The target is a PPC domain-containing protein from Bacteroidota, or possibly one domain of it: MEFEQDNELIVIRLWKDEEILSSLTEFCNSHQIKAGWISGIGAAEKIIAGYYDFIRKEYVWKEFEGVHEIVPLTGNISQIGEKVFLHLHINFTDHDLSSYGGHLKSAIVNPTLEVIVCKLTRPLVRFYDIETGLYLLKLSNNNI

The starting binder is a 112-residue nanobody: EVQLVESGGGLVQAGGSLRLSCVASGIDVEDDPMAWYRQPPGNERDWVATISKESTFYADSVKGRFTVSRDNAKNTLYLQMNSLEPEDTATYYCWDTDSQIWGQGTLVTVSS

Modelled complex:
């Protein structure tokens, strides 16, 4: 990957054959990015996306063959304990322009992905919610 | 707590074979898509292989030489590496997609 920073905005270009989730997670760890927003467009293959079944408290995964247009990749950066955690959703289209989407588990960039990271200055933390079985954002309801 | 521990790395001659292991705790290797990555000296971490419920996927550079598998009873992910080349020299990591956790890595050195 390559990147360029302009104040709190970081433009990232992922290269062909880089995996989206792991590459962006490692980028955030290496640069001490503990909170932010992610948006991106591009193309990928070998996409694994999922749907969270609240009754079973588990993800149902689906695998997608071929190269798809990403329209868009979106999500946020937070922490579970001291570890960076990326919560990403992806919408993508096949060669017939049929649209799919869900929670991103894995995708391999082909030929490029263009990403903007907007950093927050304060850490954003998650807590385990036993009712949902998910790590949810913990917000303080401070004054606006 | 999720932990991933890689082992099985070492020094091997070109054309040789190694089998890497990744023992997981705090997750079930059957439930999540899991992957192997490698970091060549002085380079970025490269995707190697992914295993899901239905399929396995491989980077073009390792296709036909490497095989990813799992043993659900031992909660262990494997990478069988055959026909090793000097370009396969790297630290190999396992990755869990759901927890977003890396293992500590295991070094593979392929001598010519």
């Amino acid at each position: 990957m390559e990147f360029e920073q302009d104040n709190e905005l970081i433009v990232i270009r992922l290269w062909k054959d880089e995996e989206i989730l792991s590459s962006l997670t490692e980028f955030c760890n290496s640069h001490q990015i503990k909170a932010g927003w992610i948006s991106g467009i591009g193309a990928a293959e070998k996409i694994i996306a999922g749907y969270y079944d609240f009754i079973r408290k588990e993800y149902v995964w689906k695998e997608f063959e071929g190269v798809h247009e990403i329209v868009p990749l979106t999500g946020n950066i937070s922490q579970i304990g001291e570890k960076v955690f990326l919560h990403l959703h992806i919408n993508f289209t096949d060669h017939d322009l049929s649209s799919y989407g869900g929670h991103l588990k894995s995708a391999i960039v082909n030929p490029t992905l263009e990403v903007i990271v907007c950093k927050l200055t304060r850490p954003l933390v998650r807590f385990y919610d036993i009712e949902t079985g998910l790590y949810l954002l913990k917000l303080s309801n401070n004054n606006i | 707590e999720v932990q991933l521990v890689e082992s099985g790395g070492g020094l091997v001659q070109a054309g040789g074979s190694l089998r890497l292991s990744c023992v997981a705790s705090g997750i079930d290797v059957e439930d999540d898509p899991m992957a192997w990555y490698r970091q060549p000296p002085g380079n970025e971490r490269d995707w190697v292989a992914t295993i899901s419920k239905e399929s396995t996927f491989y980077a073009d550079s390792v296709k036909g030489r490497f095989t990813v598998s799992r043993d659900n009873a031992k909660n262990t992910l494997y990478l069988q590496m055959n026909s090793l080349e000097p370009e396969d020299t790297a630290t190999y990591y396992c990755w869990d997609t759901d927890s977003q956790i890396w293992g500590q890595g295991t070094l593979v050195t392929v001598s010519s």

Numbering runs sequentially along each chain and follows no antibody scheme. On one side of the site, the binder's CDR1 and CDR2 meet target strands bearing Ile48, Trp61 and Glu63. On the other, CDR3 reaches target Leu21, Phe85 and Lys105, while framework residues lie against the helix carrying target Ser22. All structures and outcomes here are model predictions, untested by experiment. Each variant is built on and compared with the parent, the best design so far.

The first variant combines Phe57Trp in CDR2 with Thr97Ser in CDR3. Phe57 rests on target Lys46, Ile48 and Glu63, and Thr97 on target Lys105. Against the parent, predicted binding is stronger. Trp57 keeps those partners and adds a hydrogen bond to target Glu65, while Ser97 only grazes the target. The larger ring and its NH donor may explain the gain, though neither change is isolated. Both carry forward.

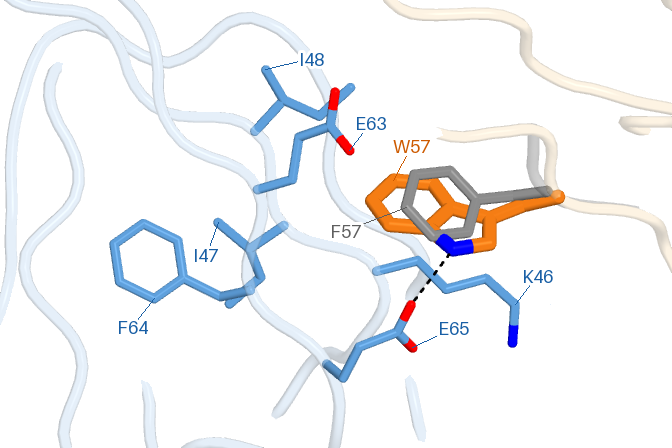
Phe57Trp near target Lys46, Ile48, Glu63 and Glu65, with the old side chain gray, the new one orange and target residues blue. Dashes in these pictures mark polar contacts in a single prediction; the text follows the consensus of the predictions, so the two can differ.

Asp31Asn alters a CDR1 residue that just brushes target Trp61. With it applied, binding is predicted to be enhanced. Asn31 makes the same faint contact, so contacts do not explain the gain, though shedding a negative charge may help. This variant becomes the parent.

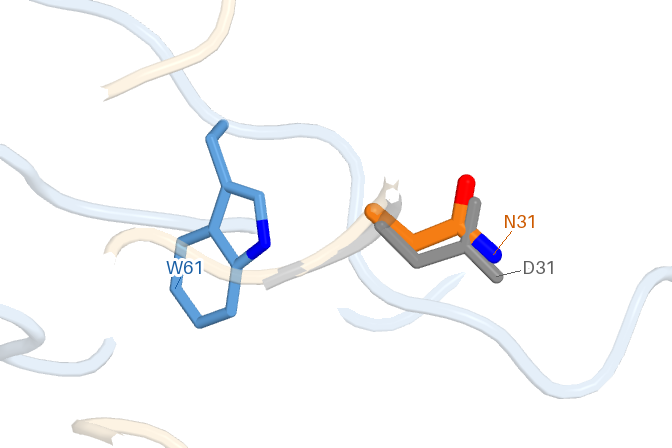
Asp31Asn beside target Trp61.

Trp57Tyr replaces the ring spanning target Lys46, Ile48, Glu63 and Glu65. The change severely compromises predicted affinity. Tyr57 hydrogen-bonds to target Glu63 but loses Ile48 and Glu65, and binder residues 53 to 55 lose their backbone hydrogen bonds to Glu63. In this setting, the smaller ring seems to unseat the loop.

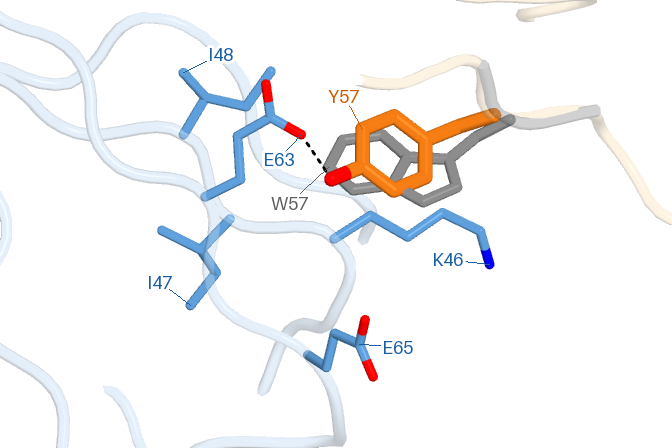
Trp57Tyr among target Lys46, Ile48, Glu63 and Glu65.

Pro33Val comes with Lys53Gly. Pro33 sits against target Ile48 and Trp61, and Lys53 makes a backbone hydrogen bond to target Glu63. The modelled interface binds far worse. Val33 trades target Trp61 for Lys105, and the backbone bonds from residues 53 to 55 again disappear. Losing a proline and gaining a glycine could each loosen a loop.

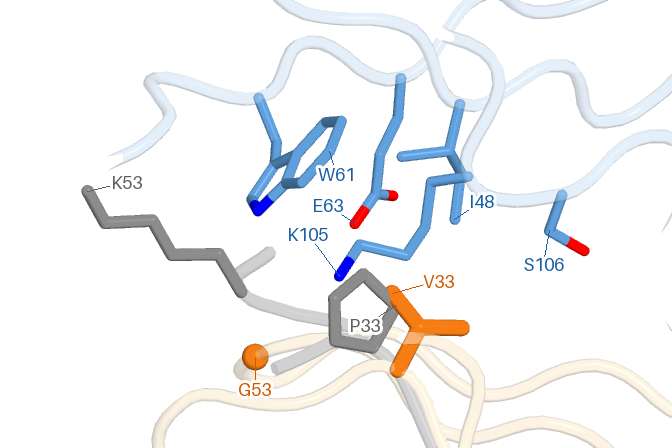
Pro33Val and Lys53Gly near target Ile48, Trp61, Glu63 and Lys105.

Asn31Ala, Glu54Asp and Asp98Gly alter, respectively, a light touch on target Trp61, a backbone bond to target Glu63 and a salt bridge to target Lys105. Predicted binding is about equivalent, and the parent stays. Asp54 keeps its bond, and binder Asp32 takes over the salt bridge, perhaps compensating for Gly98. Hydrogen bonds to target Glu19 and Lys83 are lost.

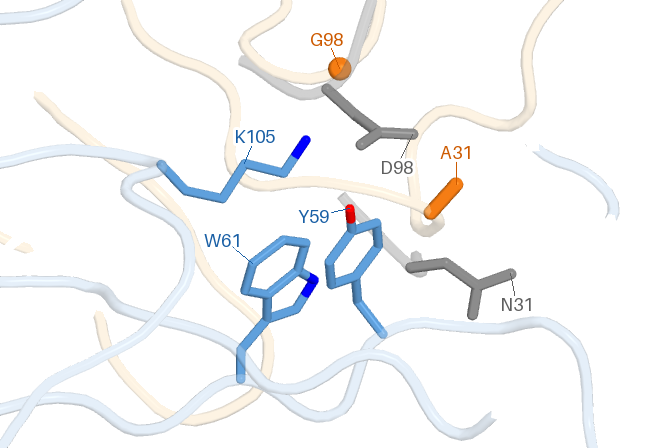
Asp98Gly and Asn31Ala near target Tyr59, Trp61 and Lys105.

Ser55Asp changes a CDR2 residue that hydrogen-bonds to target Glu63 through both backbone and side chain. Binding is expected to be greatly reduced, and no reliable complex emerges. A likely reason is that a hydrogen-bond donor gives way to a carboxylate, which would repel the target glutamate.

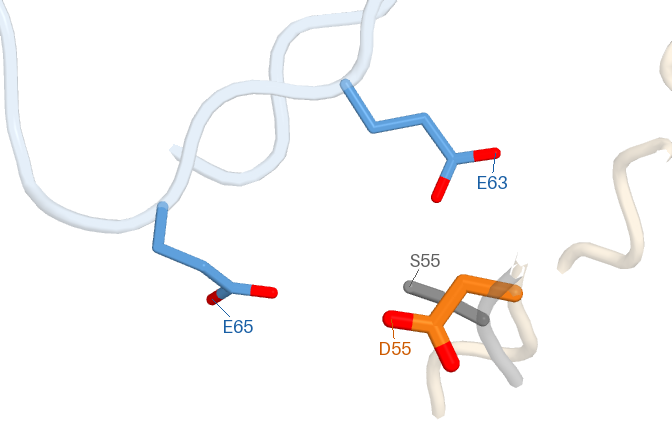
Ser55Asp near target Glu63 and Glu65.

Trp95Tyr and Gln100Phe both fall in CDR3. Trp95 covers target Leu21, Ser22 and Thr25, while Gln100 lies on target Leu21 and Phe85 and hydrogen-bonds to Thr25 and the Leu86 backbone. The pair sharply lowers predicted affinity, leaving the binder's placement uncertain. Tyrosine offers less surface and phenylalanine cannot make those bonds, so either could contribute.

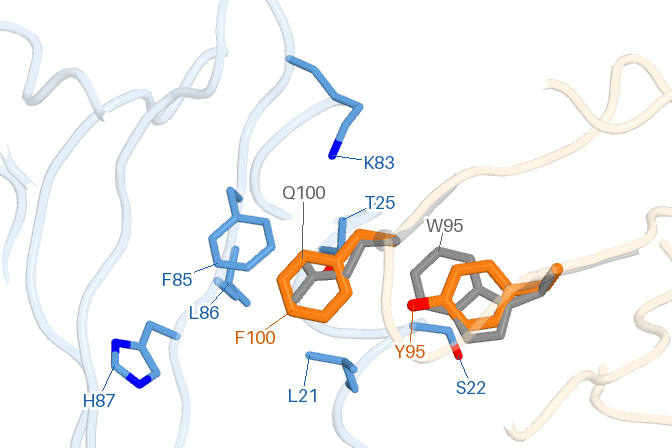
Gln100Phe and Trp95Tyr, laid onto the parent's pose, near target Leu21, Thr25, Phe85 and Leu86.

Glu54Lys is paired with Ser97Thr. Glu54 bonds through its backbone to target Glu63, despite their like charges, and Ser97 leans on target Lys105 in this parent. The computed interface binds much worse. Both contacts survive, so they do not explain the loss. Placing an opposite charge near a target acid is no guarantee of improvement.

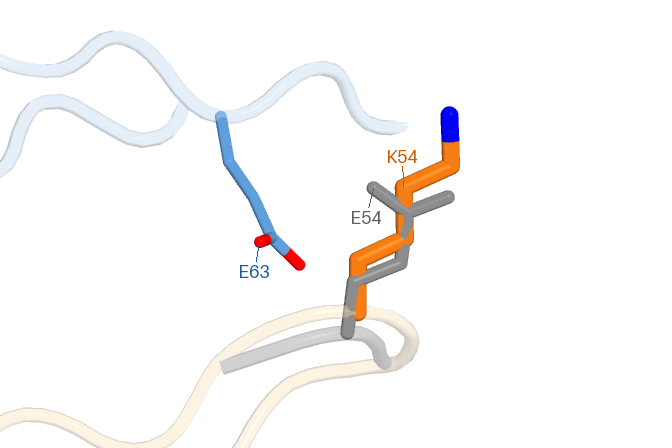
Glu54Lys beside target Glu63.

Gln100Phe returns with Ile101Tyr, altering the hydrogen bonds to target Thr25 and Leu86 and a CDR3 contact with target Lys83. Predicted binding is weaker than the parent's. Phe100 lies on target Lys83 and Phe85 without hydrogen bonds, Tyr101 stays on Lys83, and binder Trp95 loses target Leu21. New contacts from binder Asp96 and Ser97 apparently fail to compensate.

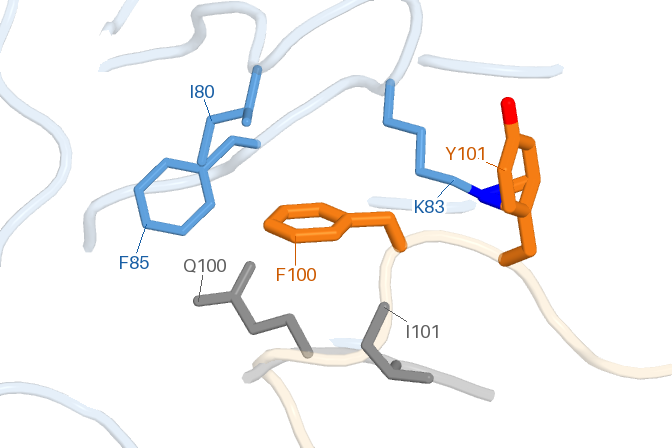
Gln100Phe and Ile101Tyr near target Ile80, Lys83 and Phe85, with the parent laid onto the new pose.

Lys53Tyr changes a residue whose backbone bonds to target Glu63. With it applied, expected binding drops steeply, and the model finds no convincing arrangement. The backbone contact alone does not explain this, but lysine's charge or flexibility may suit the acidic surroundings.

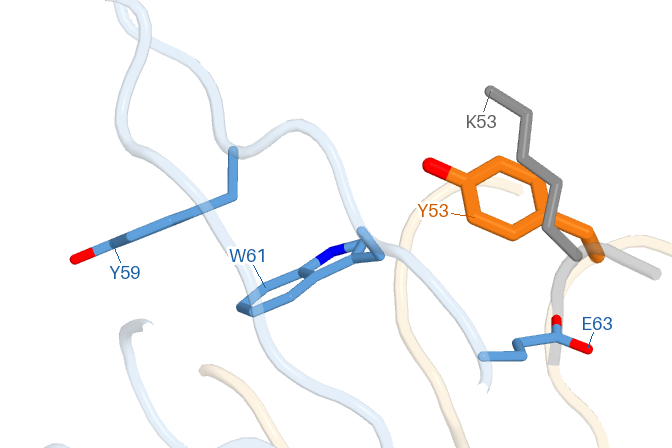
Lys53Tyr, laid onto the parent's pose, near target Tyr59, Trp61 and Glu63.

Lys53Asn and Ile101Lys alter the contacts with target Glu63 and Lys83, respectively. Together they badly compromise predicted affinity, and no dependable pose results. One removes a positive charge near an acid and the other puts one beside a lysine, so both are plausible causes.

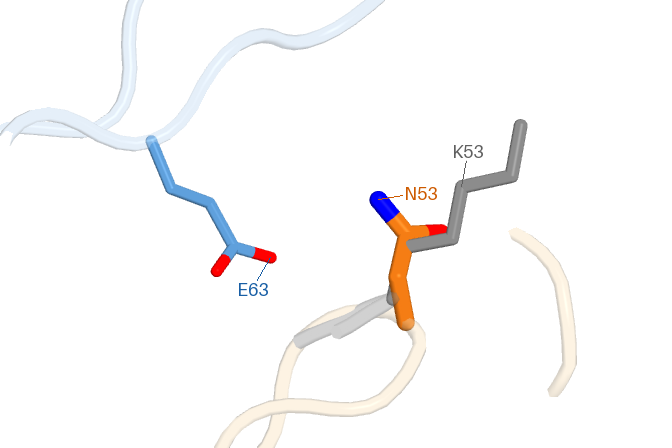
Lys53Asn, laid onto the parent's pose, beside target Glu63.

Ser52Gly, Lys53Asp and Trp57Tyr replace three CDR2 residues that all touch target Glu63, with Ser52 hydrogen-bonding to it. The predicted interface binds far worse. The binder adopts a different pose, with Tyr57 on target Ile130 and Glu131. Repulsion between Asp53 and target Glu63 may contribute, but it is not isolated.

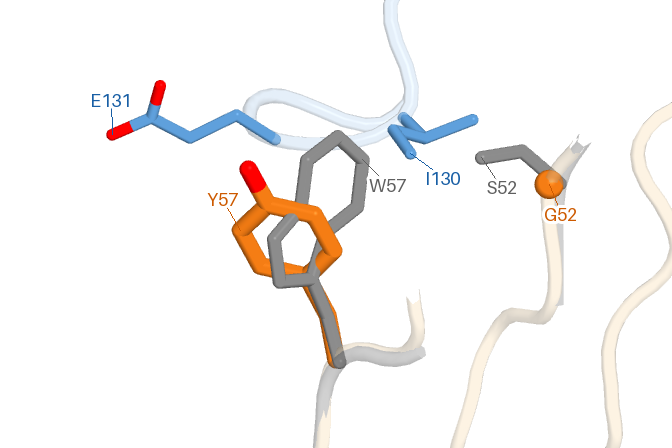
Trp57Tyr and Ser52Gly near target Ile130 and Glu131, with the parent laid onto the new pose.

Pro33Tyr, Thr50Val and Ser97Gln change residues that rest on target Ile48 and Trp61, graze Ile48, and lean on Lys105, respectively. Predicted binding is much weaker, with no trustworthy docking. The larger side chains at 33 and 97 may crowd the interface.

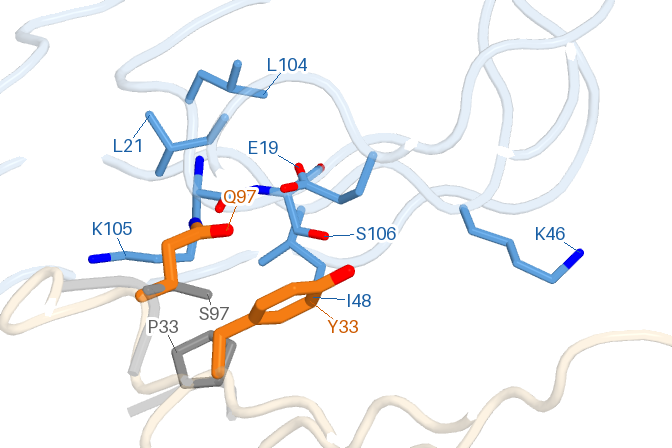
Pro33Tyr and Ser97Gln, laid onto the parent's pose, near target Lys46, Ile48 and Lys105.

Glu54Leu and Ile101Thr replace the acid beside target Glu63 and the hydrophobic contact with target Lys83. With both applied, modelled binding is reduced. Leu54 keeps its backbone bond, and binder Thr101 and Gln100 gain hydrogen bonds to target Lys83, but binder Lys53 loses its bond to Glu63. That loss may outweigh any relief of repulsion.

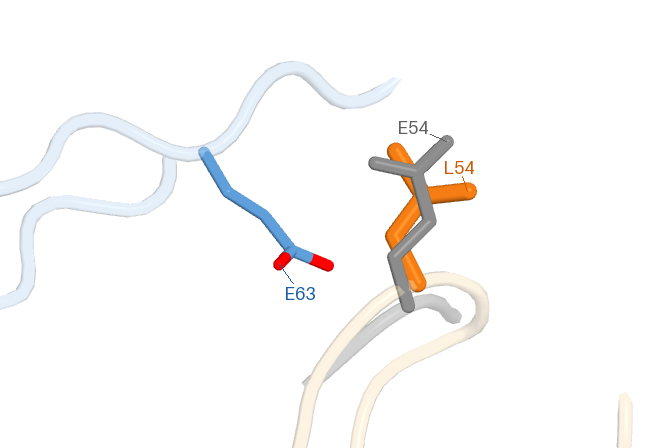
Glu54Leu beside target Glu63.

Ser52Trp, Asp98Arg and Gln100Arg change the partners of target Glu63, Lys105 and Leu86, respectively. The trio cuts predicted affinity heavily, and the complex cannot be modelled with confidence. Added bulk and repulsion between Arg98 and target Lys105 are both possible reasons.

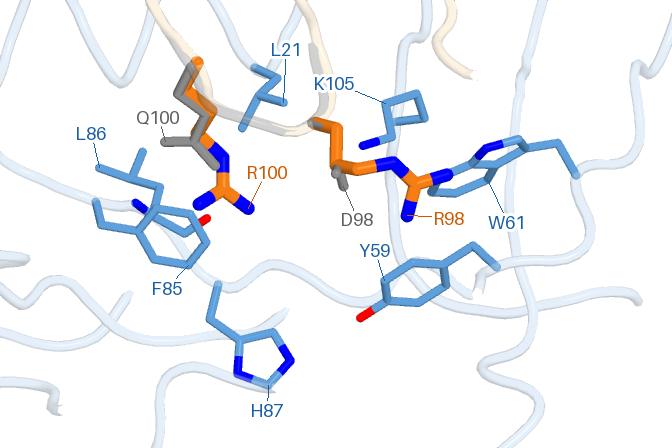
Gln100Arg and Asp98Arg, laid onto the parent's pose, near target Leu21, Phe85, Leu86 and Lys105.

Ser55Arg and Asp98Lys replace a hydrogen-bond partner of target Glu63 and the salt-bridge partner of target Lys105. The interface is predicted to bind far worse and yields no reliable pose. Arginine may be too long for its spot, and Lys98 would face a like charge.

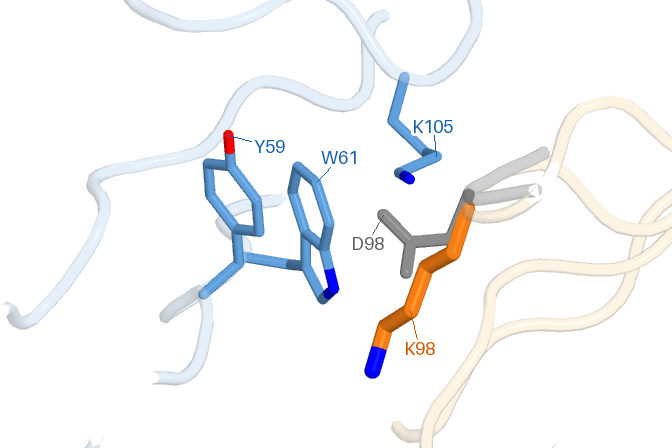
Asp98Lys, laid onto the parent's pose, near target Tyr59, Trp61 and Lys105.

Ser52Gly, Ser55Asn and Trp57Tyr replace two serines hydrogen-bonded to target Glu63 and the ring that also reaches target Glu65. Against the parent, predicted binding is stronger. Gly52 barely meets the target, Asn55 lies against target Glu63, and Tyr57 hydrogen-bonds to it. Residues 53 to 55 retain the backbone bonds that Trp57Tyr alone disrupted, although binder Ser99 loses one to target Lys83. Gly52 and Asn55 may let the loop accommodate tyrosine, so the three changes carry forward as a set.

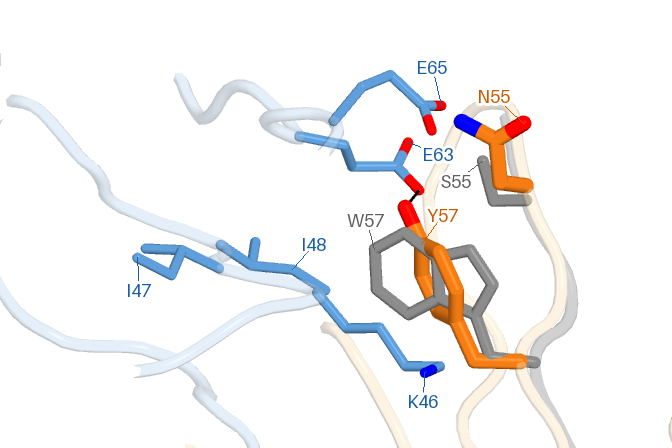
Trp57Tyr and Ser55Asn near target Lys46, Ile48, Glu63 and Glu65.

This variant is the best overall, with a confidently modelled interface and far better predicted binding than the start. It carries Asp31Asn, Ser52Gly, Ser55Asn, Phe57Tyr and Thr97Ser: EVQLVESGGGLVQAGGSLRLSCVASGIDVENDPMAWYRQPPGNERDWVATIGKENTYYADSVKGRFTVSRDNAKNTLYLQMNSLEPEDTATYYCWDSDSQIWGQGTLVTVSS

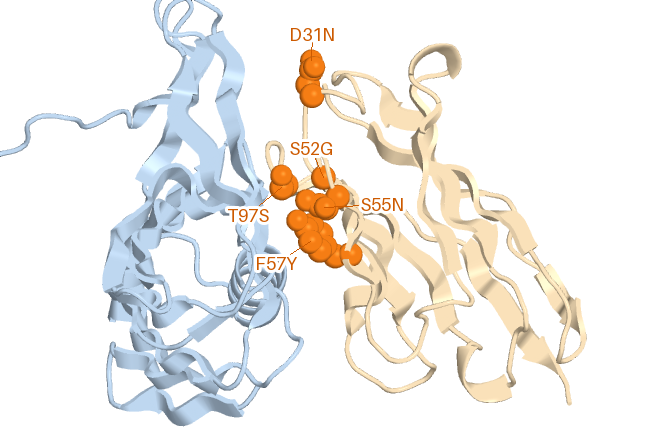
The final complex, with the target pale blue, the binder pale orange and side chains that differ from the start as orange spheres.

The predictions favor a CDR2 that surrounds target Glu63 with backbone hydrogen bonds from residues 53 to 55. They favor keeping Lys53, an acid at 54, and a small neutral polar residue at 55. Position 57 suits an aromatic donor: tryptophan with the original serines, or tyrosine with Gly52 and Asn55. In CDR1, the favored choices are a neutral residue at 31 and Pro33 against target Ile48 and Trp61.

In CDR3, the models favor Trp95 on the target helix, Gln100 bonded to the target Leu86 backbone, Ile101 on target Lys83, and a small residue at 97 with an acid nearby for target Lys105. Framework Tyr37, Arg45, Trp47 and Trp102 also form contacts but were never varied. The predictions argue against aspartate at 55 and tyrosine at 53. Less certainly, because these were tried only in combinations, they also argue against bulk at 33 or 52, positive charge at 98, and replacing Gln100.